Client: What surface does this binder cover on its target, a protein related to ribosomal-protein-S18p-alanine acetyltransferase from candidate phyla bacteria?

Consultant: It covers a largely hydrophobic patch of helices and strands, bordered by loops and charged side chains. All the structures and binding outcomes here are computed predictions, not measurements.

Client: The target sequence is MAEADQTLIIERLPEPPTWSDLEAFAALDREAFAADGLTAANLRLLALTGRLYVARLEGQVTGQAVVLGRLDGPGAFLLGLAVGQAWRGRQMGRRLLQFILADLARAGVPFLELTVDPANLPAVSLYEKEGFVRERLVPDLLGPGKARLIMRRSLS

The starting design, a 64-residue minibinder, is ESEEEKIRRYLKIFFRYLLESINSGNGAILGSPRGALKDFFSIIPFFKSEEELKKYLEEMRKKQ

This is the structural model for those sequences.
């Protein structure tokens, strides 16, 4: 990676997104979430009311996120944020999250919520550094023994 | 109303249900939020009205 100073581009996918982008997005979603990975078809439907974000390094999709919300409703929900395994350790997750927070703030969204495995300390640390606060722990949200921590970030 | 506009409306209703389930602490909704979304996408064309959708979602809440 002698040319590792590649330009990272972070953007919200257009509406409608291209199928090429949806397939690349879905591949990363499957890597990150396994059996819970959303398909390109699922993501096409989500884009009707939500926001799909990608990080690109020299044209290649290296990270992605799904934000759910209403155009005129209170707040939004981060369904997931993932960076491809080959690109971890480059702060792509933090940069993607910062872009999303700025984009939502410009749109007048009052807060962003998410859930996270409380044992995923790197993710919890990332969210706290970006201004999320712990709201509460929900035991068994994803099944027996699978607690989730709800976190919220105010966007003014 | 186009099919796309109807799907958009139903997704907004479902997202509200999902977020409320998560926030209430009674939100173990058939496993995971992603799993719930995948299941919902498979049945969304079969709802004939918002009332039918809301009834379905309320029944799902009771089963949790």
């Amino acid at each position: 990676m002698a040319e590792a100073d590649q330009t990272l581009i972070i953007e919200r996918l257009p509406e409608p997104p291209t199928w090429s982008d949806l397939e690349a997005f879905a591949a990363l979603d499957r890597e990150a979430f396994a059996a819970d990975g959303l398909t390109a078809a699922n993501l096409r439907l989500l884009a009707l009311t939500g926001r799909l974000y990608v990080a690109r390094l020299e044209g290649q999709v290296t990270g992605q996120a799904v934000v759910l919300g209403r155009l005129d409703g209170p707040g939004a929900f981060l369904l997931g944020l993932a960076v491809g395994q080959a690109w971890r350790g480059r702060q792509m997750g933090r940069r993607l999250l910062q872009f999303i927070l700025a984009d939502l703030a410009r749109a007048g969204v009052p807060f962003l919520e998410l859930t996270v495995d409380p044992a995923n300390l790197p993710a919890v640390s990332l969210y706290e550094k970006e201004g999320f606060v712990r709201e509460r722990l929900v035991p068994d949200l994803l099944g027996p023994g699978k607690a989730r921590l709800i976190m919220r970030r105010s966007l003014s | 109303e186009s099919e796309e506009e109807k799907i958009r409306r139903y997704l907004k209703i479902f997202f509200r249900y999902l977020l409320e389930s998560i926030n209430s602490g009674n939100g173990a909704i058939l496993g995971s939020p992603r799993g719930a979304l995948k299941d919902f996408f498979s049945i969304i064309p079969f709802f004939k009205s918002e009332e039918e959708l809301k009834k379905y979602l309320e029944e799902m809440r009771k089963k949790q």

How do they fit together?

Consultant: The binder's first helix runs from target Leu48 and Thr49 across to Phe77 and Arg136. A loop passes target Leu141, and the second helix lies along target Asp36, Leu79 and Leu46. Each trial changes binder residues in the parent, meaning the best design so far.

Client: What does Gly35→Asp do in the second helix?

Consultant: It is predicted to be neutral. Glycine only grazes target Asp36, while aspartate puts a like charge nearby, and binder Arg34 loses its hydrogen bond to the backbone of target Leu79. Neither costs much in the model, and the parent stays.

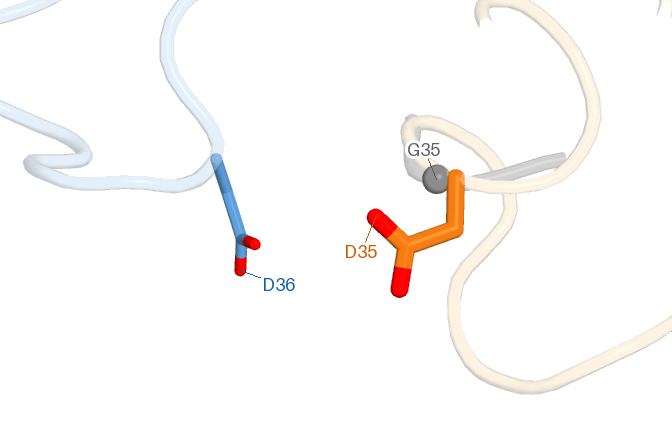
Gly35→Asp beside target Asp36, with the old side chain gray, the new one orange and target residues blue. Dashes in these pictures mark polar contacts in a single prediction; the discussion ignores those that don't recur across predictions.

Client: And Ser32→Asn, just before that helix?

Consultant: The modelled interface is about as good as before. Both small polar side chains hydrogen-bond to target Asp36, so they seem to do the same job. Serine remains.

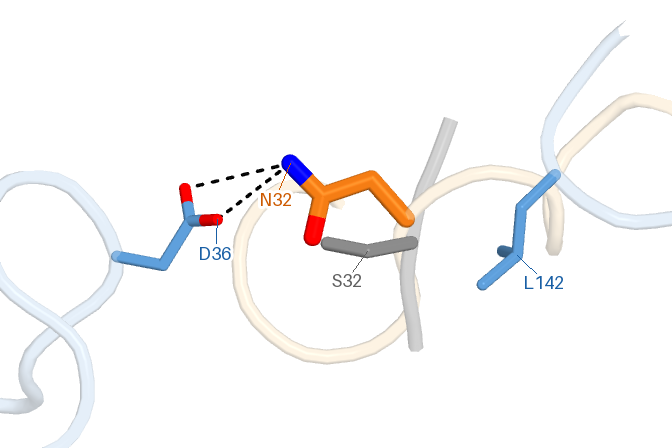
Ser32→Asn with target Asp36 and Leu142.

Client: How about Arg34→Tyr, Lys38→Ala and Phe41→Tyr together?

Consultant: The modelled interaction gets weaker, and the binder has no reliable placement. In the parent, Arg34 forms a salt bridge with target Asp29, Lys38 hydrogen-bonds to the backbone of target Ala35 and Gly37, and Phe41 rests on target Asn42, Leu45 and Leu46. Removing the positive charges or adding a hydroxyl near those leucines could be responsible. None is kept.

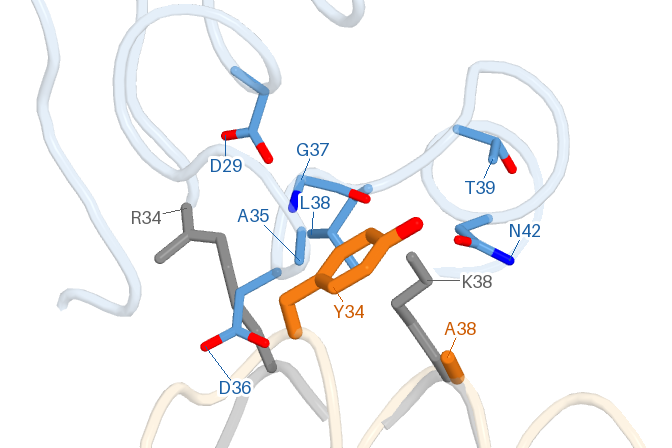
Arg34→Tyr and Lys38→Ala laid onto the parent's pose, near target Asp29, Ala35 and Gly37.

Client: What about Lys38→Gln alone?

Consultant: Predicted binding hardly moves, so lysine stays. Glutamine keeps the hydrogen bonds to the backbone of target Ala35 and Gly37, and leans on target Asp36 instead of Leu38. A hydrogen-bond donor seems sufficient here, even without charge.

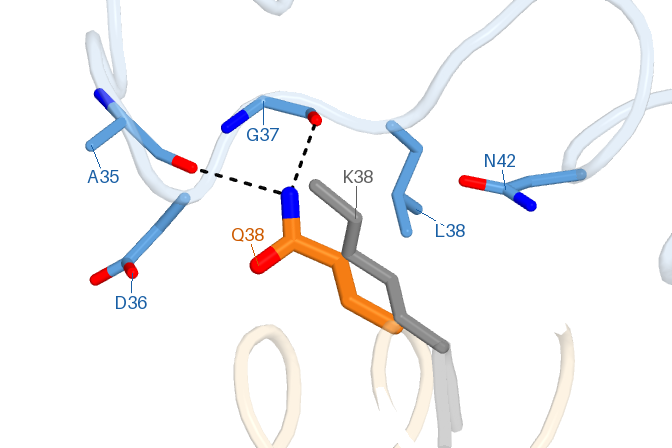
Lys38→Gln with target Ala35, Asp36, Gly37 and Leu38.

Client: In the first helix, what do Glu4→Gln, Arg8→Lys and Ser24→Glu do?

Consultant: They are expected to make little difference and are dropped. Gln4 still touches target Leu48, and position 24 still only brushes target Arg136. Lys8 preserves the packing on target Leu48 and Thr49, but lacks arginine's salt bridge to target Glu15 and hydrogen bond to the Leu48 backbone. Those polar links may be dispensable.

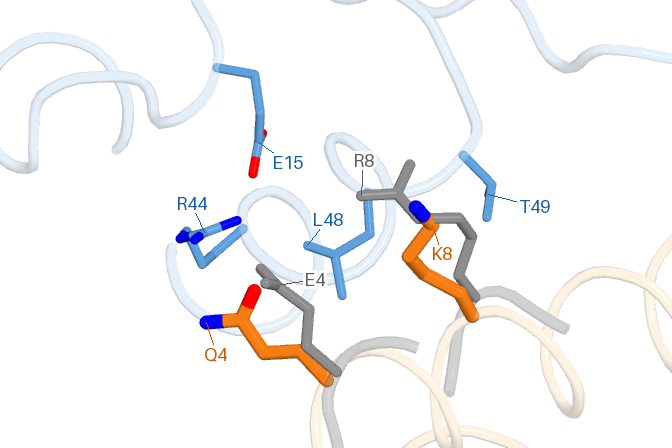
Arg8→Lys and Glu4→Gln with target Glu15, Arg44, Leu48 and Thr49.

Client: And Leu19→Phe, Asn23→Arg and Ala28→Pro?

Consultant: The modelled interface improves, making this the new parent. Leu19 contacts target Phe77, whereas the broader ring also reaches Leu68, Gly69 and Arg70. Arg23 keeps a backbone hydrogen bond to target Arg136 and adds a salt bridge to Glu113, though it sits near target Arg70 and Arg152. Pro28 gives up alanine's contact with target Leu141. The ring and the salt bridge are plausible contributors, but neither is isolated.

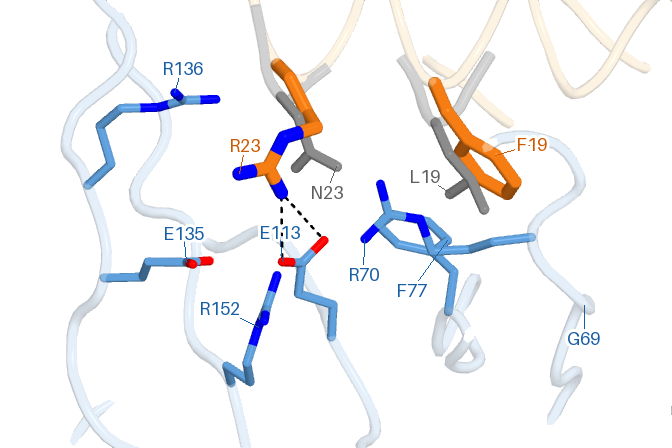
Asn23→Arg and Leu19→Phe with target Arg70, Phe77, Glu113, Arg136 and Arg152.

Client: What happens with Phe15→Tyr?

Consultant: This variant is predicted to bind more tightly and is carried forward. Phenylalanine lies against target Leu46 and Leu68. Tyrosine contacts Leu68 and Leu71 and hydrogen-bonds to target Thr49, while binder Phe19 slips off Leu68. Since only a hydroxyl is added, the site appears to reward a polar group that can reach the threonine.

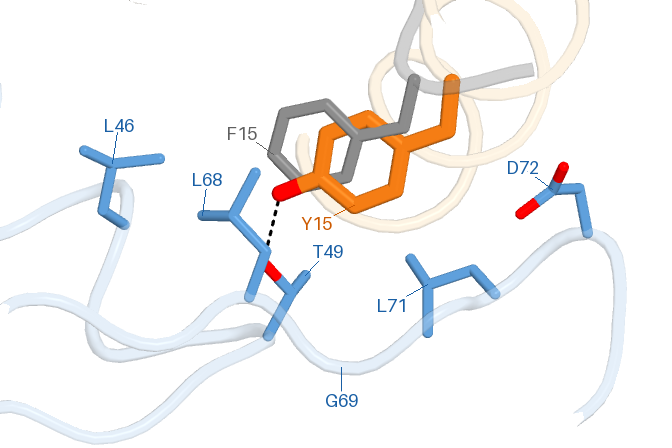
Phe15→Tyr with target Leu46, Thr49, Leu68 and Leu71.

Client: Suppose the changes are Tyr15→Ile, Ile22→Ser and Phe41→Ile.

Consultant: The modelled interface deteriorates sharply, so the parent stands. Ile15 keeps target Leu68 but loses Leu71 and the Thr49 hydrogen bond. Ser22 leaves target Phe77 and merely skims Val138 and Ile150, while Ile41 no longer reaches target Leu45. Each side chain shrinks, so lost packing is a likely cause, though the blame cannot be divided.

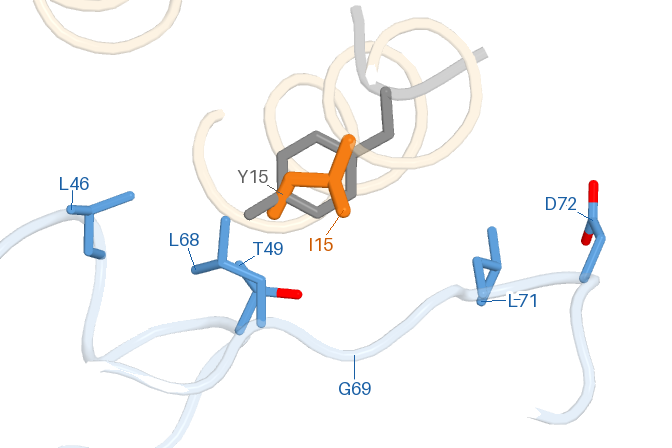
Tyr15→Ile with target Thr49, Leu68 and Leu71.

Client: What about Leu11→Phe, Arg34→Ala and Leu37→Trp?

Consultant: These are predicted to be strongly deleterious, leaving no dependable pose, and are discarded. Alanine cannot reproduce Arg34's salt bridge to target Asp29 or its packing on Phe33, Asp36, Leu38 and Leu79. The larger rings might also crowd the places where Leu11 meets target Thr49 and Leu37 meets target Leu46 and Leu79.

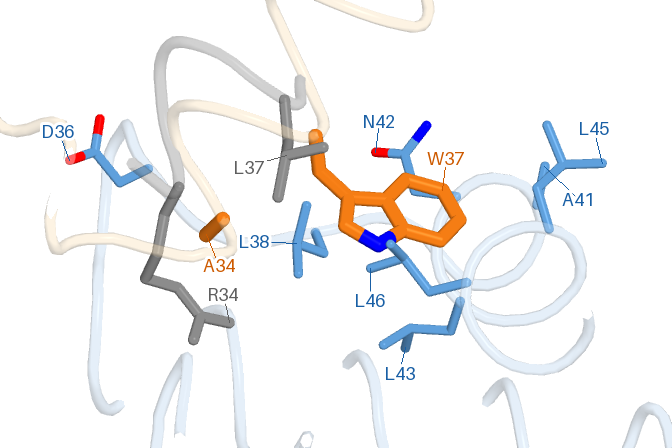
Arg34→Ala and Leu37→Trp laid onto the parent's pose, near target Asp36, Leu38 and Leu46.

Client: And Arg16→Glu, Arg34→Ile and Leu37→Met?

Consultant: Binding is predicted to be much weaker, again without a trustworthy pose, so the parent is unchanged. Arg16 has only a glancing contact with target Asp72, and methionine is a fairly mild replacement for leucine. Suspicion therefore falls on position 34, where isoleucine cannot pair with target Asp29, although that change is not made alone.

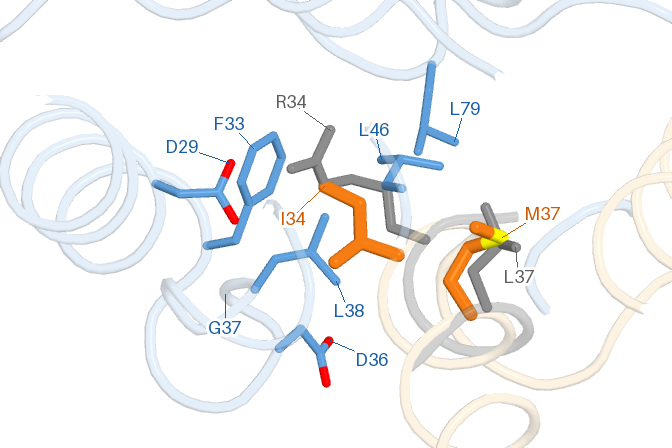
Arg34→Ile and Leu37→Met with target Asp29, Phe33, Leu46 and Leu79.

Client: What does Gly27→Arg do in the loop?

Consultant: It is expected to hurt, and glycine stays. Glycine makes no lasting contact, and arginine only grazes target Asp140, Leu141 and Gly143. Elsewhere, binder Pro33 and Leu37 lose packing on target Phe77 and Leu46 respectively, while Tyr15, Phe19 and Pro28 gain some. These mixed shifts offer no clear explanation.

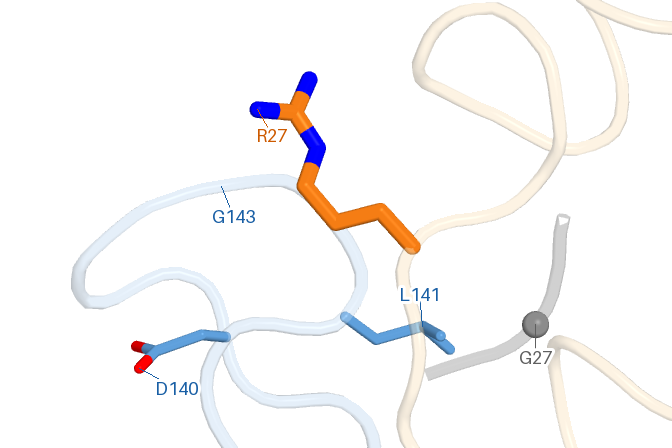
Gly27→Arg near target Asp140, Leu141 and Gly143, with the old binder laid onto the new pose.

Client: How do Lys12→Leu, Tyr15→Gln and Arg16→Asp fare?

Consultant: The modelled interaction gets stronger, and all are adopted. Leu12 adds target Thr49 to lysine's contact with Leu71. Gln15 gives up Leu71 but retains target Leu68 and the Thr49 hydrogen bond, and also bonds to the Gly69 backbone. Unlike the loosely engaged arginine, Asp16 forms a salt bridge with target Arg70 and hydrogen bonds to the backbone of Leu71 and Asp72, despite the latter's like charge. Together they seem to suit this loop's exposed polar groups.

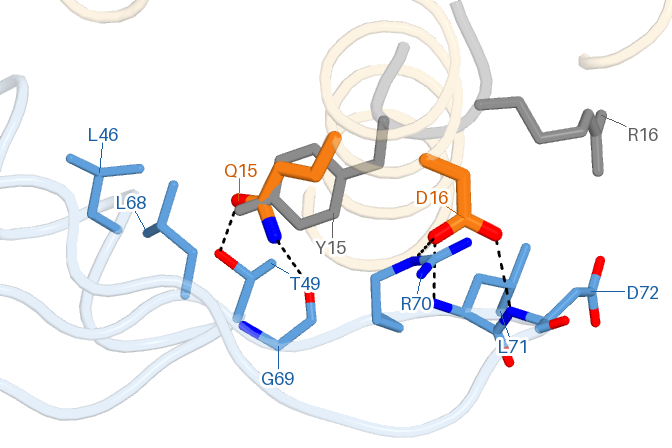
Tyr15→Gln and Arg16→Asp with target Thr49, Gly69, Arg70, Leu71 and Asp72.

Client: What of Leu11→Ile, Gly27→Arg and Pro33→Ile?

Consultant: The combination is predicted to be beneficial and becomes the parent. Ile11 keeps target Leu45 and Thr49 but loses Leu46. Ile33 settles against target Phe77 and Leu79, where proline only brushes Leu79 and Leu142. Binder Ile29 and Gly31 gain backbone-to-backbone hydrogen bonds with target Leu141 and Leu142 respectively, perhaps because removing proline lets the loop adjust. Arg27 scarcely contacts the target and is unfavorable alone in the earlier parent, so it may be a passenger.

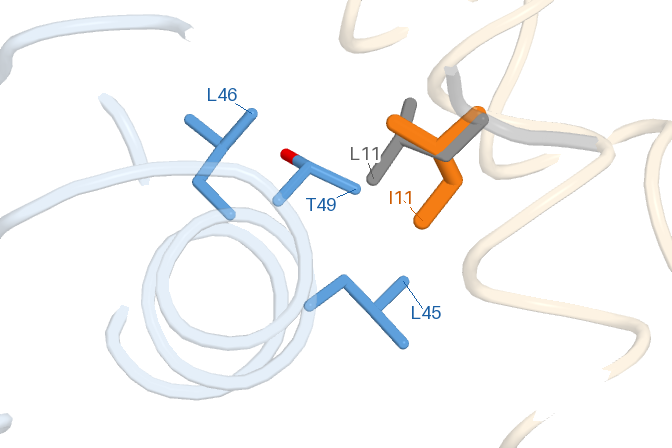
Leu11→Ile with target Leu45, Leu46 and Thr49.

Client: And Arg8→Leu, Asp16→Glu and Arg27→Ala?

Consultant: This design is predicted to bind more weakly and is set aside. Leu8 touches target Leu48 and Thr49 but cannot hydrogen-bond to the Leu48 backbone. Glu16 keeps the salt bridge to target Arg70 yet loses the Asp72 backbone bond, and Ala27 loses a faint contact with target Leu141. Aspartate's shorter reach may fit better, but the cause remains uncertain.

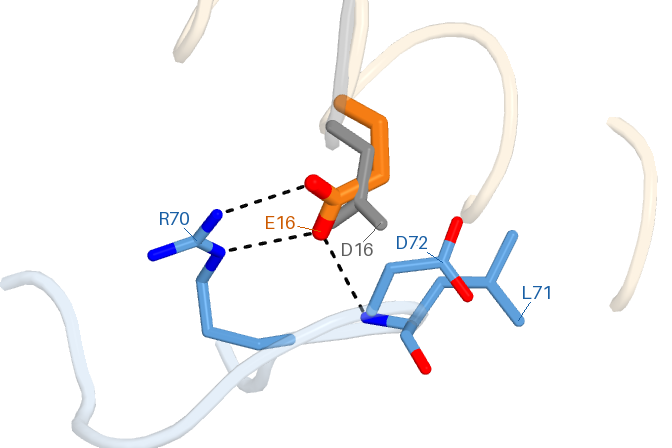
Asp16→Glu with target Arg70, Leu71 and Asp72.

Client: What do Phe19→Val and Ser24→Thr do?

Consultant: They are predicted to be neutral and are not retained. Valine loses target Leu68 but still contacts Arg70 and Phe77, and threonine preserves serine's backbone hydrogen bond to target Arg136. Binder Glu20 also regains a salt bridge with target Arg70, which might compensate. In this setting, position 19 does not seem to require a ring.

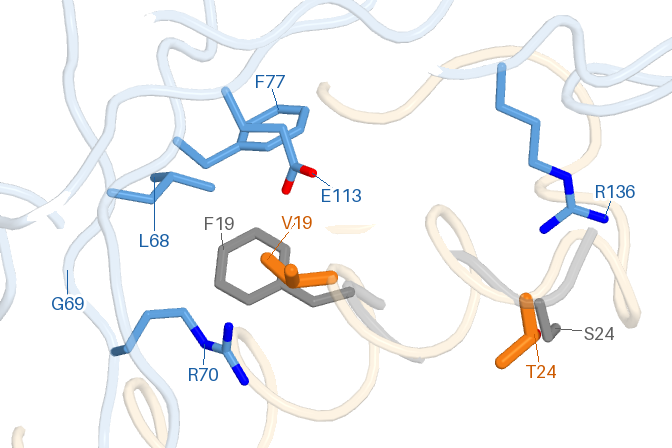
Phe19→Val and Ser24→Thr with target Leu68, Arg70, Phe77 and Arg136.

Client: How about Arg23→Tyr with Pro45→Phe?

Consultant: The pair is expected to help and forms the new parent. Tyr23 trades the salt bridge with target Glu113 for a hydrogen bond, lies against Glu113 and Ile150, and keeps the backbone bond to Arg136. It also removes a positive charge near target Arg70 and Arg152. Binder Phe45 just reaches target Leu45, where proline has no stable contact. Tyrosine is the more visible contributor, though replacing a helical proline could matter too.

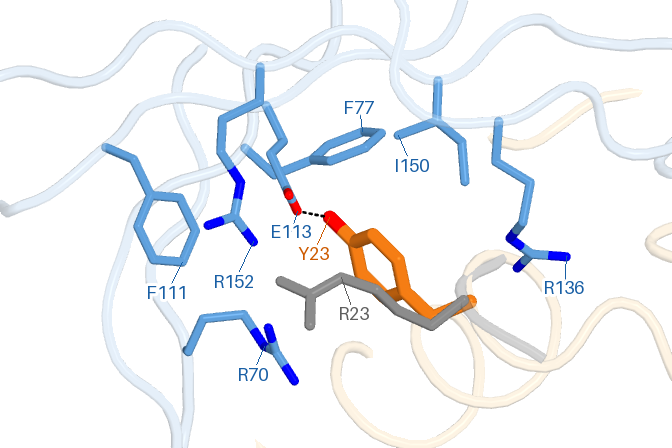
Arg23→Tyr with target Arg70, Glu113, Arg136, Ile150 and Arg152.

Client: And Ser32→Val, Ile33→Val and Phe41→Met?

Consultant: The modelled interface deteriorates badly, and they are rejected. Val32 cannot make serine's hydrogen bond to target Asp36. Val33 still touches target Leu79, and Met41 keeps phenylalanine's partners, target Asn42, Leu45 and Leu46. However, binder Ile29 and Arg34 lose their hydrogen bonds to the backbone of target Leu141 and Leu79 respectively, suggesting that the loop and the start of the helix sit less well.

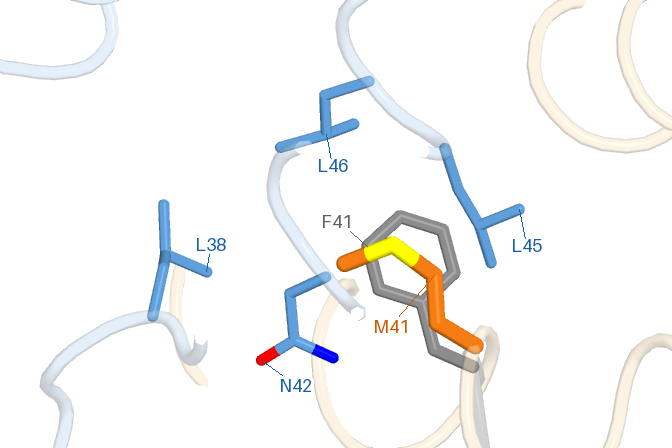
Phe41→Met with target Leu38, Asn42, Leu45 and Leu46.

Client: What happens with Ile22→Glu and Arg34→Lys?

Consultant: The modelled interaction gets far weaker, so neither is kept. Glu22 finds a salt bridge with target Arg148 but gives up packing on Phe77 and Ile150 and a backbone bond to Arg136. Lys34 still pairs with target Asp29, yet loses Phe33, Asp36 and the Leu79 backbone bond. Salt bridges apparently cannot make up for the lost fit across this pair.

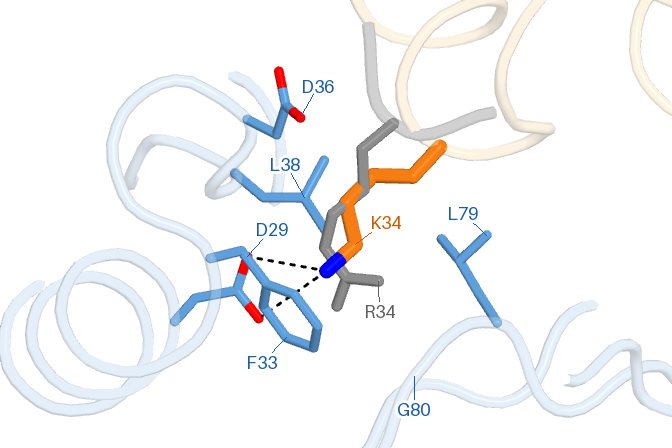
Arg34→Lys with target Asp29, Phe33, Asp36 and Leu79.

Client: Which design is best overall?

Consultant: It is the parent that gains Tyr23 and Phe45. Its interface is modelled with confidence, and it is predicted to bind far more tightly than the starting design.

Its sequence is ESEEEKIRRYILIFQDYLFESIYSGNRPILGSIRGALKDFFSIIFFFKSEEELKKYLEEMRKKQ

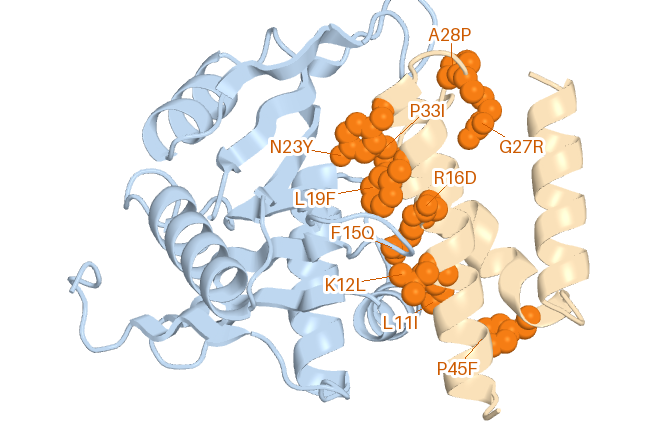
The whole final complex, with the target pale blue, the binder pale orange and side chains that differ from the start as orange spheres.

Client: So what does this target want from a binder?

Consultant: The predictions favor hydrophobic packing edged with well-placed hydrogen bonds. On the binder's first helix, that means nonpolar side chains at 11, 12, 19 and 22, covering the target from Leu45 and Thr49 to Phe77 and Ile150. Position 15 suits a polar group reaching target Thr49, position 16 an aspartate facing target Arg70, and position 23 a tyrosine beside target Glu113.

Further along, they favor a loop that pairs with the backbone of target Leu141 and Leu142, and a small hydrogen-bond donor at 32 for target Asp36. The second helix does best with Arg34 facing target Asp29, Ile33 and Leu37 against target Leu79, a donor at 38 for the target backbone, and Phe41 over target Leu45 and Leu46.

The predictions argue against replacing Arg34 or Phe41, making position 22 polar, or removing the donor at 32. Each of those warnings comes from combined changes, so it is firmer for the group than for any single residue.